The surface this minibinder covers on threonylcarbamoyl-AMP synthase TsaC is built mainly from strands and loops. The strands present a patch of hydrophobic side chains, bordered by lysines and arginines. The 81-residue binder meets it chiefly with its first and fourth helices and the loop that follows helix 1.

Target sequence: MIYLAQTDTTAGFLSKDYRELNRIKGRDEDKPCLITTSKFSELKTLVRVPDKFKNLVRRARKTTFLYPNLKAVRIVKECEHAQFLDIHGWLYSTSANLSGEKFDEIWAKSVADNIVDSEFKESASSRIYKISNKRIKKLR

Starting binder sequence: GKQKAYEEFFDYGIGMLIYSDLDKEQEEEFKKAFFKYMKEEIKKDPDLRKIKDPEDLFYEVFSRFMDEYKKKWEKKFGKKF

Structure prediction before any mutation:
Amino acid sequence: MIYLAQTDTTAGFLSKDYRELNRIKGRDEDKPCLITTSKFSELKTLVRVPDKFKNLVRRARKTTFLYPNLKAVRIVKECEHAQFLDIHGWLYSTSANLSGEKFDEIWAKSVADNIVDSEFKESASSRIYKISNKRIKKLR
Amino acid sequence: GKQKAYEEFFDYGIGMLIYSDLDKEQEEEFKKAFFKYMKEEIKKDPDLRKIKDPEDLFYEVFSRFMDEYKKKWEKKFGKKF
């Protein structure tokens, strides 16, 4: 099941199956995808959050962390997309476009199984950090 | 060897976050530029050569690469990272 929704950054495709997302984007089927959720409790089912950084991760906004198990997770807060994620627990997320191309609303609606939102806007991308037991390293 | 580990960190560690929206040609160009930069920076900087953990070295160099070149790559590809 592929959802088309307005995320906290861009129009996104979301699914429990990252291979479906990779196929519709025209990229390597096994390419890992960002995981999004709305709750710290869901994050803890996916990764071990280093104790030193639990409060930093809990309080972060518009930030993606790459964890030691190579999962990348963003907690989405205080928006309509967070309410949608509450329903699912977590979902893989990617921008709603073919790799190398811009968002095309007609095309995106044609390939999604479920259209969650009808209005789409771009905003700033998330910050990204590599997080380990003892260190945080900015990646962008 | 170590180069294989660095390529795995690029392909499966960072790739989903930075180049997930690049097409195959753009991704290959970005990857090639990064590894050229990594080789050159390690030659120039003894502090990098002191980093023994291959993963720590990789992400240190990648962080520097993004700080220096992110805007140039965004302009070239017409995308925000």

Every structure and every effect on binding described here is a computational prediction, not a measurement. Each round edits the current lead, the best design so far. Target residues are labelled as such, and all others belong to the binder.

## Round 1: I18Y/S63E

Loop residue I18 only grazes target R140, while S63, in helix 4, rests against target K137 and hydrogen-bonds to the backbone of target K138. The pair is predicted to be deleterious. Y18 gains packing and hydrogen bonds with target L139 and R140, but E63 loses the serine's contacts and M66 leaves target L139. The losses may outweigh the gains.

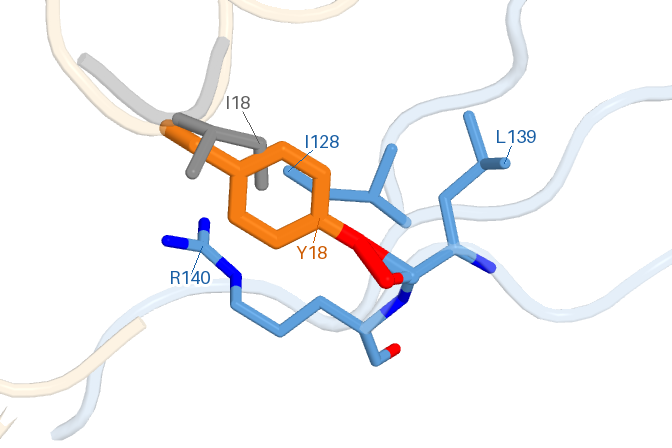
I18Y beside target I128, L139 and R140, with the old side chain gray, the new one orange and target residues blue. Throughout, dashed lines are the polar contacts of just the one model drawn; the text follows the consensus of the predictions, so the two can differ.

## Round 2: E55L/Y59Q

In helix 4, E55 forms a salt bridge with target K130, and Y59 lies against target L66, K130 and L139. This variant scores far below the current lead. It cannot be placed reliably on the target, perhaps because a charge pair and a broad aromatic contact disappear together.

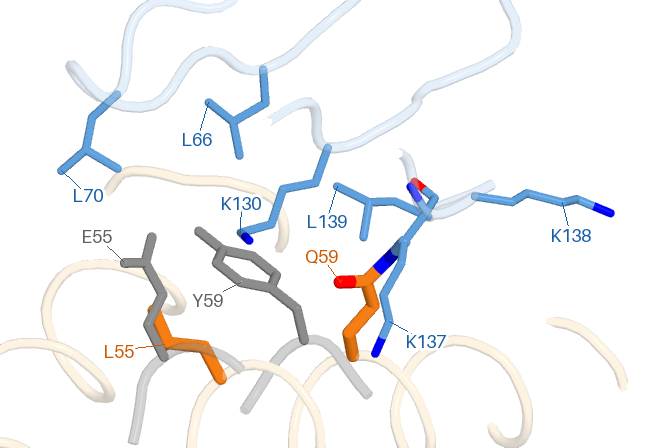
E55L/Y59Q near target L66, K130 and L139.

## Round 3: I14Q/D21L

I14, in helix 1, touches target L139. Loop residue D21 pairs with target K25, hydrogen-bonds to target S95 and bonds backbone to backbone with target G100. The edits are predicted to be strongly deleterious, and no dependable binding mode emerges. Both plausibly mismatch their surroundings, putting an amide against a leucine and a hydrocarbon in a polar site.

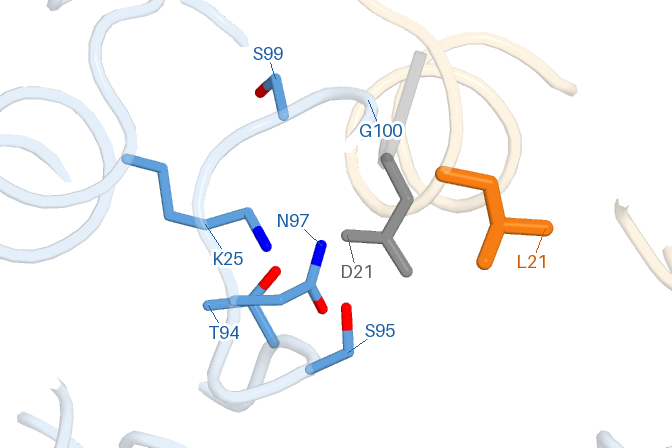
D21L among target K25, S95 and G100.

## Round 4: D23S/P54L

Loop residue D23 brushes target S99 and G100, and P54, in helix 4, has no consistent partner. The change is predicted to be neutral and is not kept. Both new residues remain peripheral, which may explain the tolerance, although L17 picks up target L66 and D21 hydrogen-bonds to target N97.

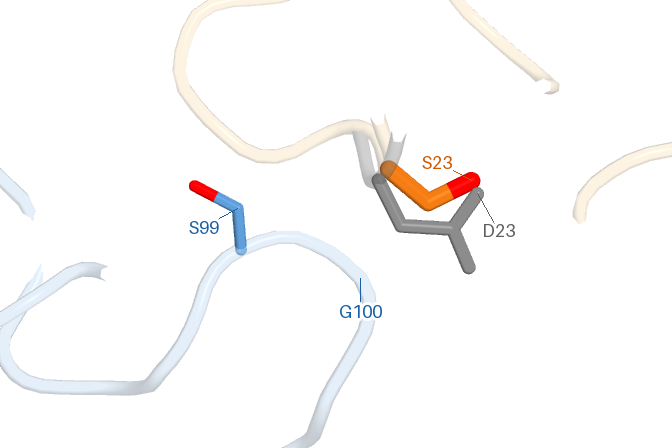
D23S beside target S99 and G100.

## Round 5: E55Q

E55 leans on target K130 from helix 4 and pairs with its charge. The glutamine variant scores far above the starting design and becomes the current lead.

Q55 hydrogen-bonds to target K130, and also sits against target P68 and bonds to its backbone. Elsewhere, F9 meets target L70 and D56 bonds to target S132, while Y19 and M66 lose their packing. An amide can donate a hydrogen bond to a backbone carbonyl, which a charged carboxylate cannot, and this probably more than repays the lost salt bridge.

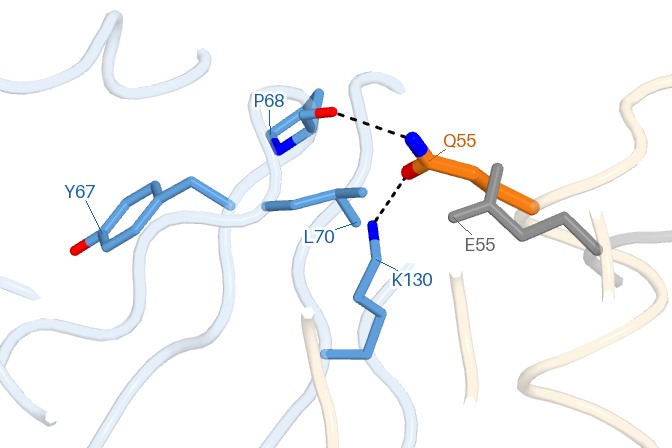
E55Q with target P68, L70 and K130.

## Round 6: Q55R/K70Q

Q55 links target P68 and K130, while K70, farther along helix 4, skims target R140. Together the edits score far below the current lead. Q70 stays marginal, and R55 touches target K130 but abandons target P68. The contacts just gained by F9 and D56 also vanish. Arginine may be too long here, and unwelcome beside a lysine.

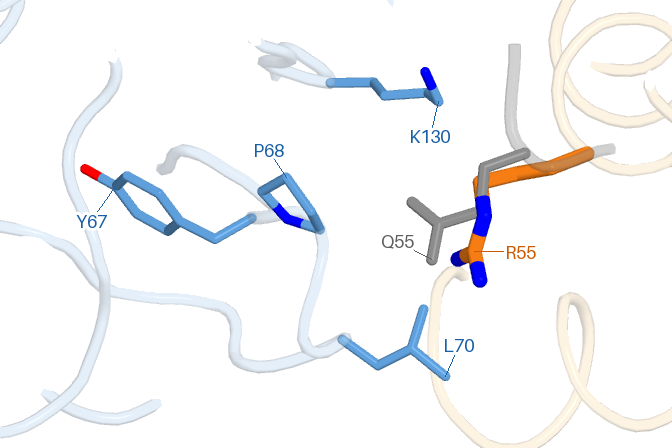
Q55R with target P68, L70 and K130.

## Round 7: F81L

In the current lead, the C-terminal F81 makes only glancing contact with target S125 and R140. Leucine is predicted to be neutral, so phenylalanine stays. L81 still just reaches target R140, suggesting that the ring contributes little.

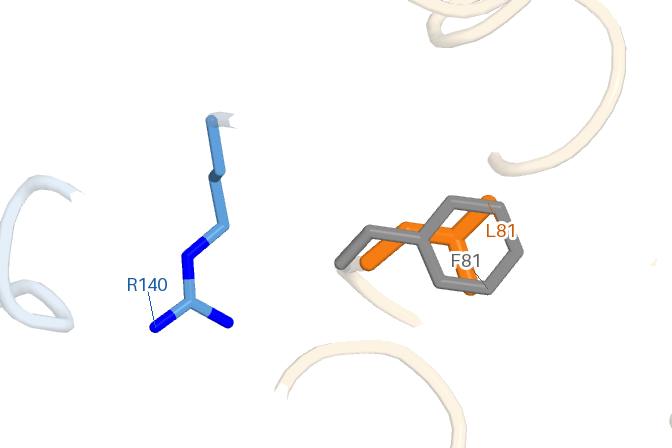
F81L beside target R140.

## Round 8: Y12Q/M16A

Y12, in helix 1, covers target P32 and L70, and loop residue M16 lies against target P32, C33 and A72. The pair is predicted to be beneficial, and both edits are carried forward. Q12 keeps the tyrosine's partners, while A16 now touches target K31. Less bulk may let the binder settle more easily against this target loop, though neither edit is tested alone.

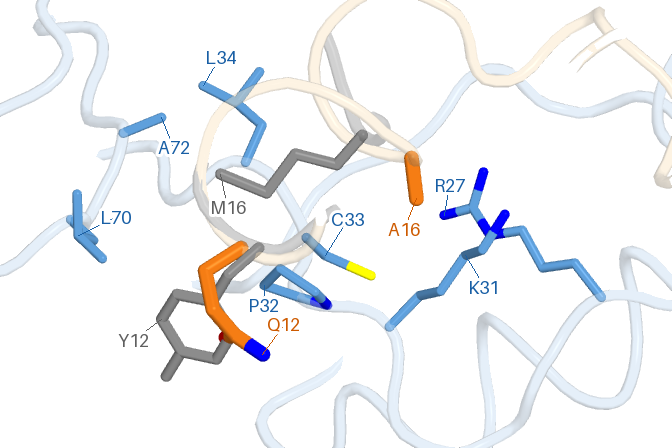
Y12Q/M16A near target K31, P32, C33, L70 and A72.

## Round 9: F9W

F9, in helix 1, rests on target L70. Tryptophan here is predicted to be strongly deleterious. W9 touches the same leucine, but Q55 loses its bond to the backbone of target P68 and leans on target K130. The larger ring seems to disturb the neighbouring polar contact.

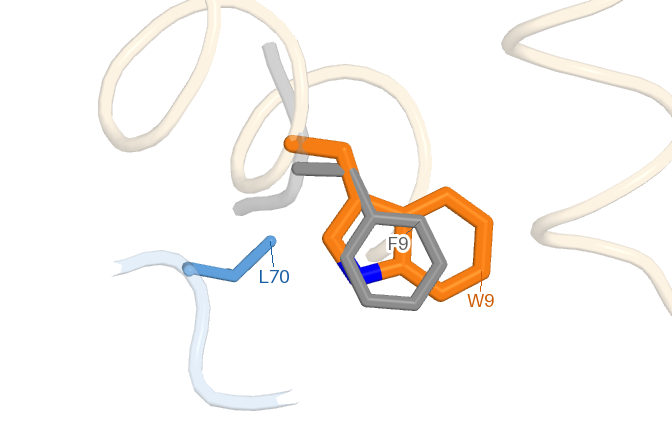
F9W against target L70.

## Round 10: Y59M/S63D

Y59 spans target L66, K130 and L139, and S63, a helical turn away, engages target K137 and the backbone of target K138. The variant scores far below the current lead and has no trustworthy placement. Methionine lacks the flat ring and aspartate lacks the hydroxyl donor, so either loss could be responsible.

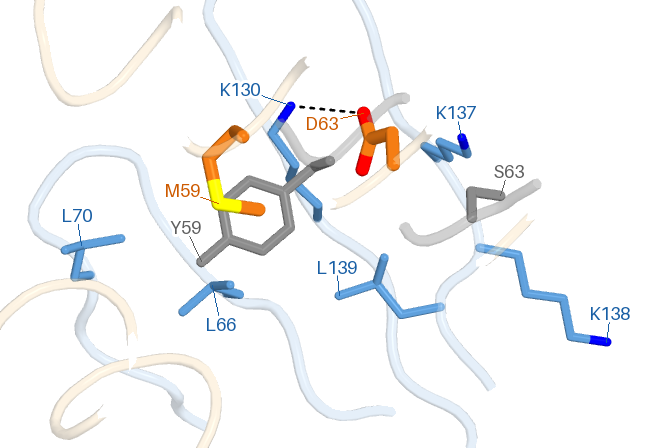
Y59M/S63D near target L66, K130, K137, K138 and L139.

## Round 11: L17I/D23S

In the loop after helix 1, L17 contacts target C33, L34 and A72, while D23 has no stable partner. This combination scores above the current lead and replaces it.

I17 keeps target A72 and shifts to target L66 and I128, so its branched shape may suit the hydrophobic strands. S23 stays free. Meanwhile E8 reaches target L70, D21 pairs with target R27, and E60 settles against target K137. The contacts change at position 17 rather than 23, but no variant isolates either edit.

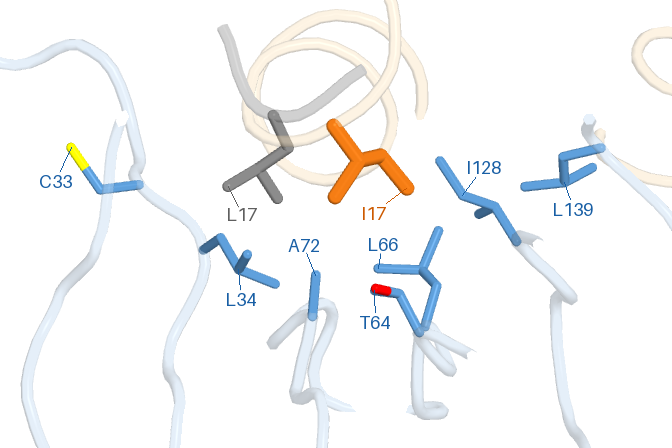
L17I among target C33, L34, L66, A72 and I128.

## Round 12: D56W/Y59Q

On helix 4, D56 hydrogen-bonds to target S132 and forms a salt bridge with target R135, while Y59 covers target L66, K130 and L139. The predicted effect is strongly deleterious. W56 lies along target K130, R135 and K137 without those polar bonds, and Q59 no longer reaches target L66. Added bulk apparently cannot replace what is lost.

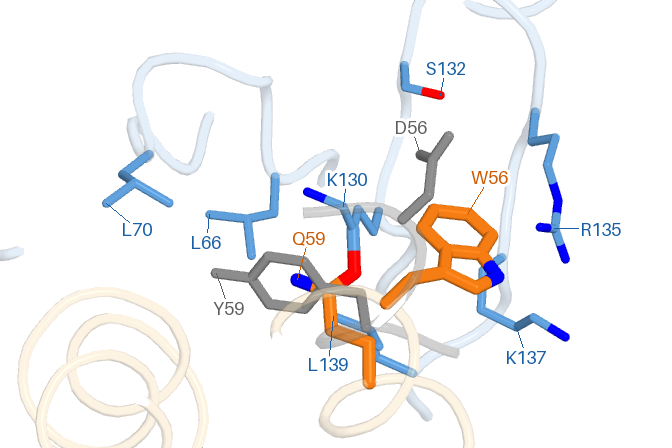
D56W/Y59Q near target L66, K130, S132 and R135.

## Round 13: Y59R/F81I

Y59 sits against target L66, K130 and L139, and the terminal F81 now bonds through its backbone to target R140. These edits score far below the current lead, leaving the binder's position uncertain. A positive charge among two leucines and a lysine is a plausible cause, though the second edit may contribute.

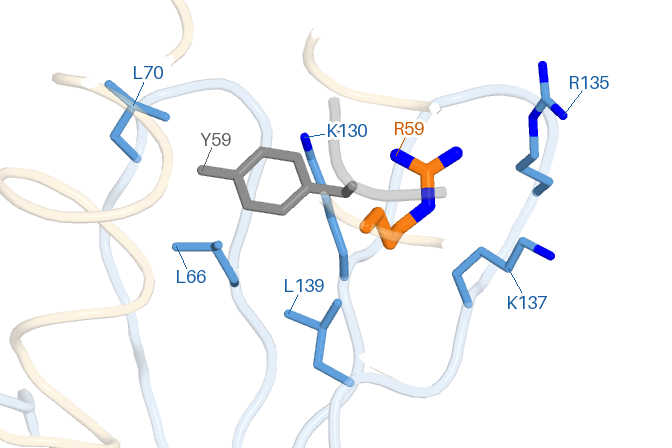
Y59R among target L66, K130 and L139.

## Round 14: S20E

Loop residue S20 uses its backbone to hydrogen-bond to target R27. Glutamate scores about level with the current lead and is not adopted. E20 keeps that bond and adds others to target T94 and S95, while D21 trades a bond to target S99 for one to target N97. The cost of stripping water from a carboxylate may cancel the gain.

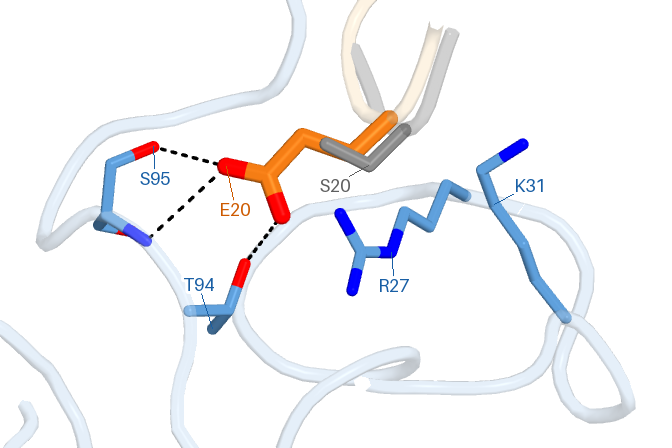
S20E with target R27, T94 and S95.

## Round 15: A16I/F81L

In the current lead, A16 nestles against target P32 and C33, and the backbone of F81 bonds to target R140. The pair is predicted to be deleterious. I16 additionally reaches target L34 and A72, but L81 loses the terminal bond and D21 releases target R27 and S99. Extra bulk at position 16 may displace the binder's loop.

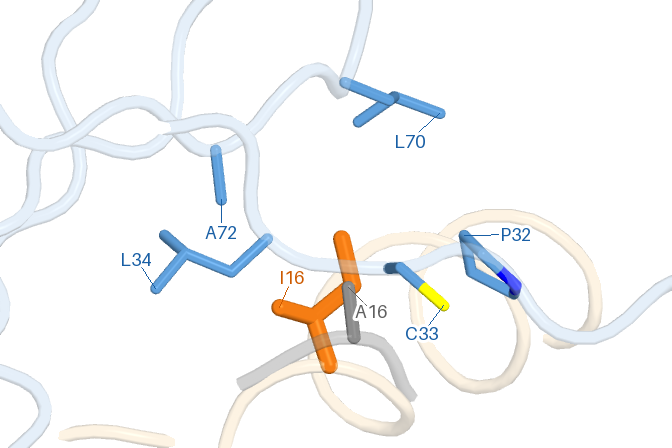
A16I near target P32, C33, L34 and A72.

## Round 16: G13Y/I17W

G13, in helix 1, scarcely meets target L66 and L70, while I17 fits against target L66, A72 and I128. The result scores far below the current lead. Y13 contacts both leucines, but E8 and F9 lose target L70. W17 keeps target I128 and swaps its other partners for target R140. Two large rings probably overcrowd the patch.

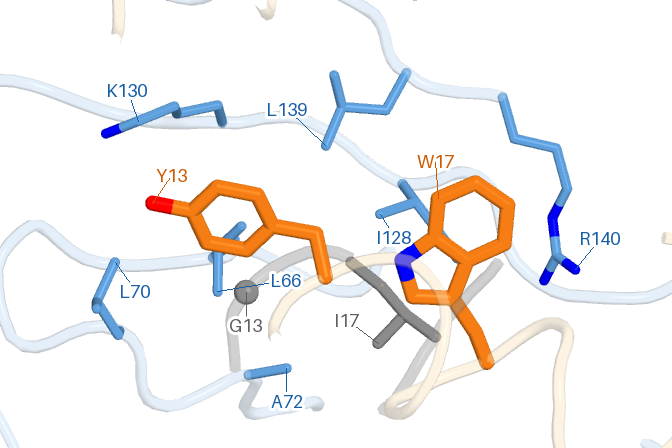
G13Y/I17W near target L66, L70, I128 and R140.

## Round 17: Q55Y/S63D

Both of these helix 4 residues hydrogen-bond to the target's backbone, Q55 at target P68 and S63 at target K138. Replacing them is predicted to be strongly deleterious. The model finds no convincing arrangement, possibly because the helix loses both of these bonds at once.

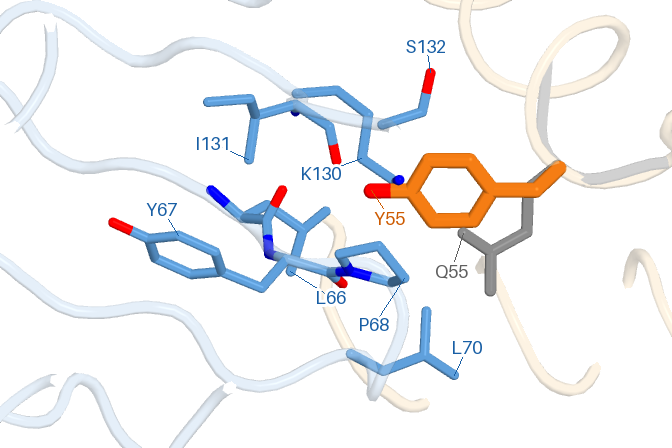
Q55Y, laid onto the earlier design's pose, near target P68, L70 and K130.

## Round 18: E27W/S63I

E27, in helix 2, forms a salt bridge with target K31, and S63 engages target K137 and K138. This variant scores far below the current lead. W27 hardly reaches the lysine, and I63 touches target K137 and L139 without the backbone bond. I17 also leaves target L66. Hydrophobic contact seems a poor substitute for the polar links.

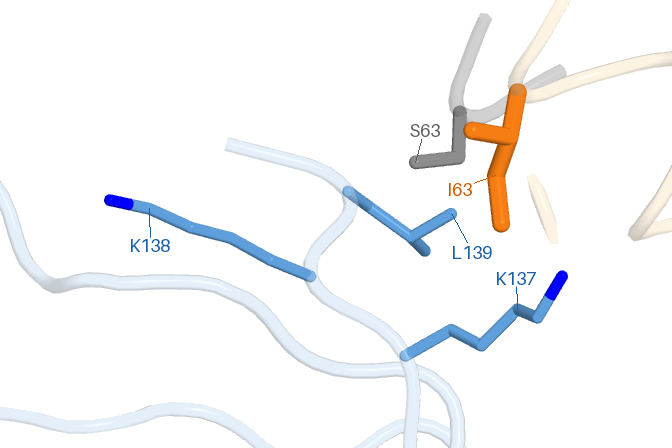
S63I beside target K137, K138 and L139.

## Round 19: M66E

M66, in helix 4, lies at the fringe of target L139. Glutamate is predicted to be deleterious. E66 is equally marginal, so the local contacts do not explain the result. Farther away, the binder's loop gains some packing, but S20 and D21 lose their links to target R27.

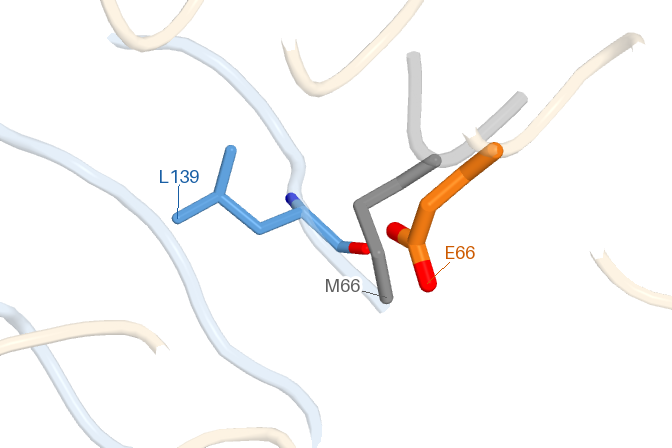
M66E beside target L139.

## What the target wants

The best design overall comes from round 11. It carries Y12Q/M16A/L17I/D23S/E55Q and scores far above the start, with a confidently predicted interface.

Final binder sequence: GKQKAYEEFFDQGIGAIIYSDLSKEQEEEFKKAFFKYMKEEIKKDPDLRKIKDPQDLFYEVFSRFMDEYKKKWEKKFGKKF

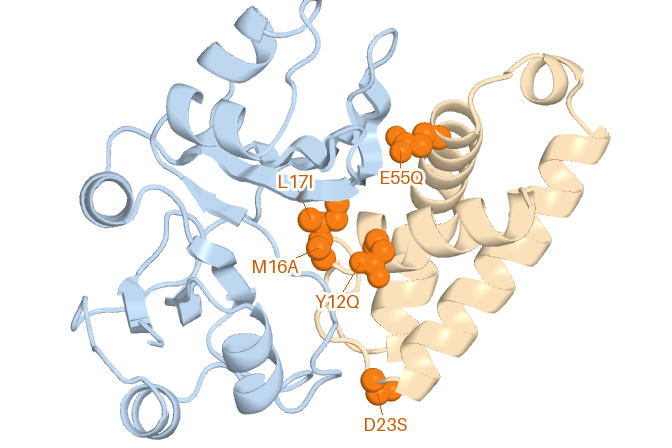
The final complex, with the target pale blue, the binder pale orange and side chains that differ from the start as orange spheres.

Along helix 4, the predictions favor a neutral amide at position 55, linking target K130 to the backbone of target P68. This is the only gain traced to a single edit. They also favor keeping aromatic Y59 over target L66 and L139, and the small hydroxyl of S63 by the backbone of target K138. Every variant replacing either scores lower, though always with a second edit present.

At the hydrophobic patch and its adjoining loop, the predictions favor moderate size: phenylalanine at 9, glutamine at 12 together with alanine at 16, and isoleucine at 17. Around the rim, the preferred design keeps acidic partners for basic residues, with D21 at target K25 and R27, E27 at target K31, D56 at target R135, and E60 at target R135 and K137.

The predictions argue against crowding the patch with larger rings, trading polar anchors for hydrophobic side chains, or placing glutamate at 66. Added contacts alone do not ensure better predicted binding, so each edit should also be judged by what it displaces.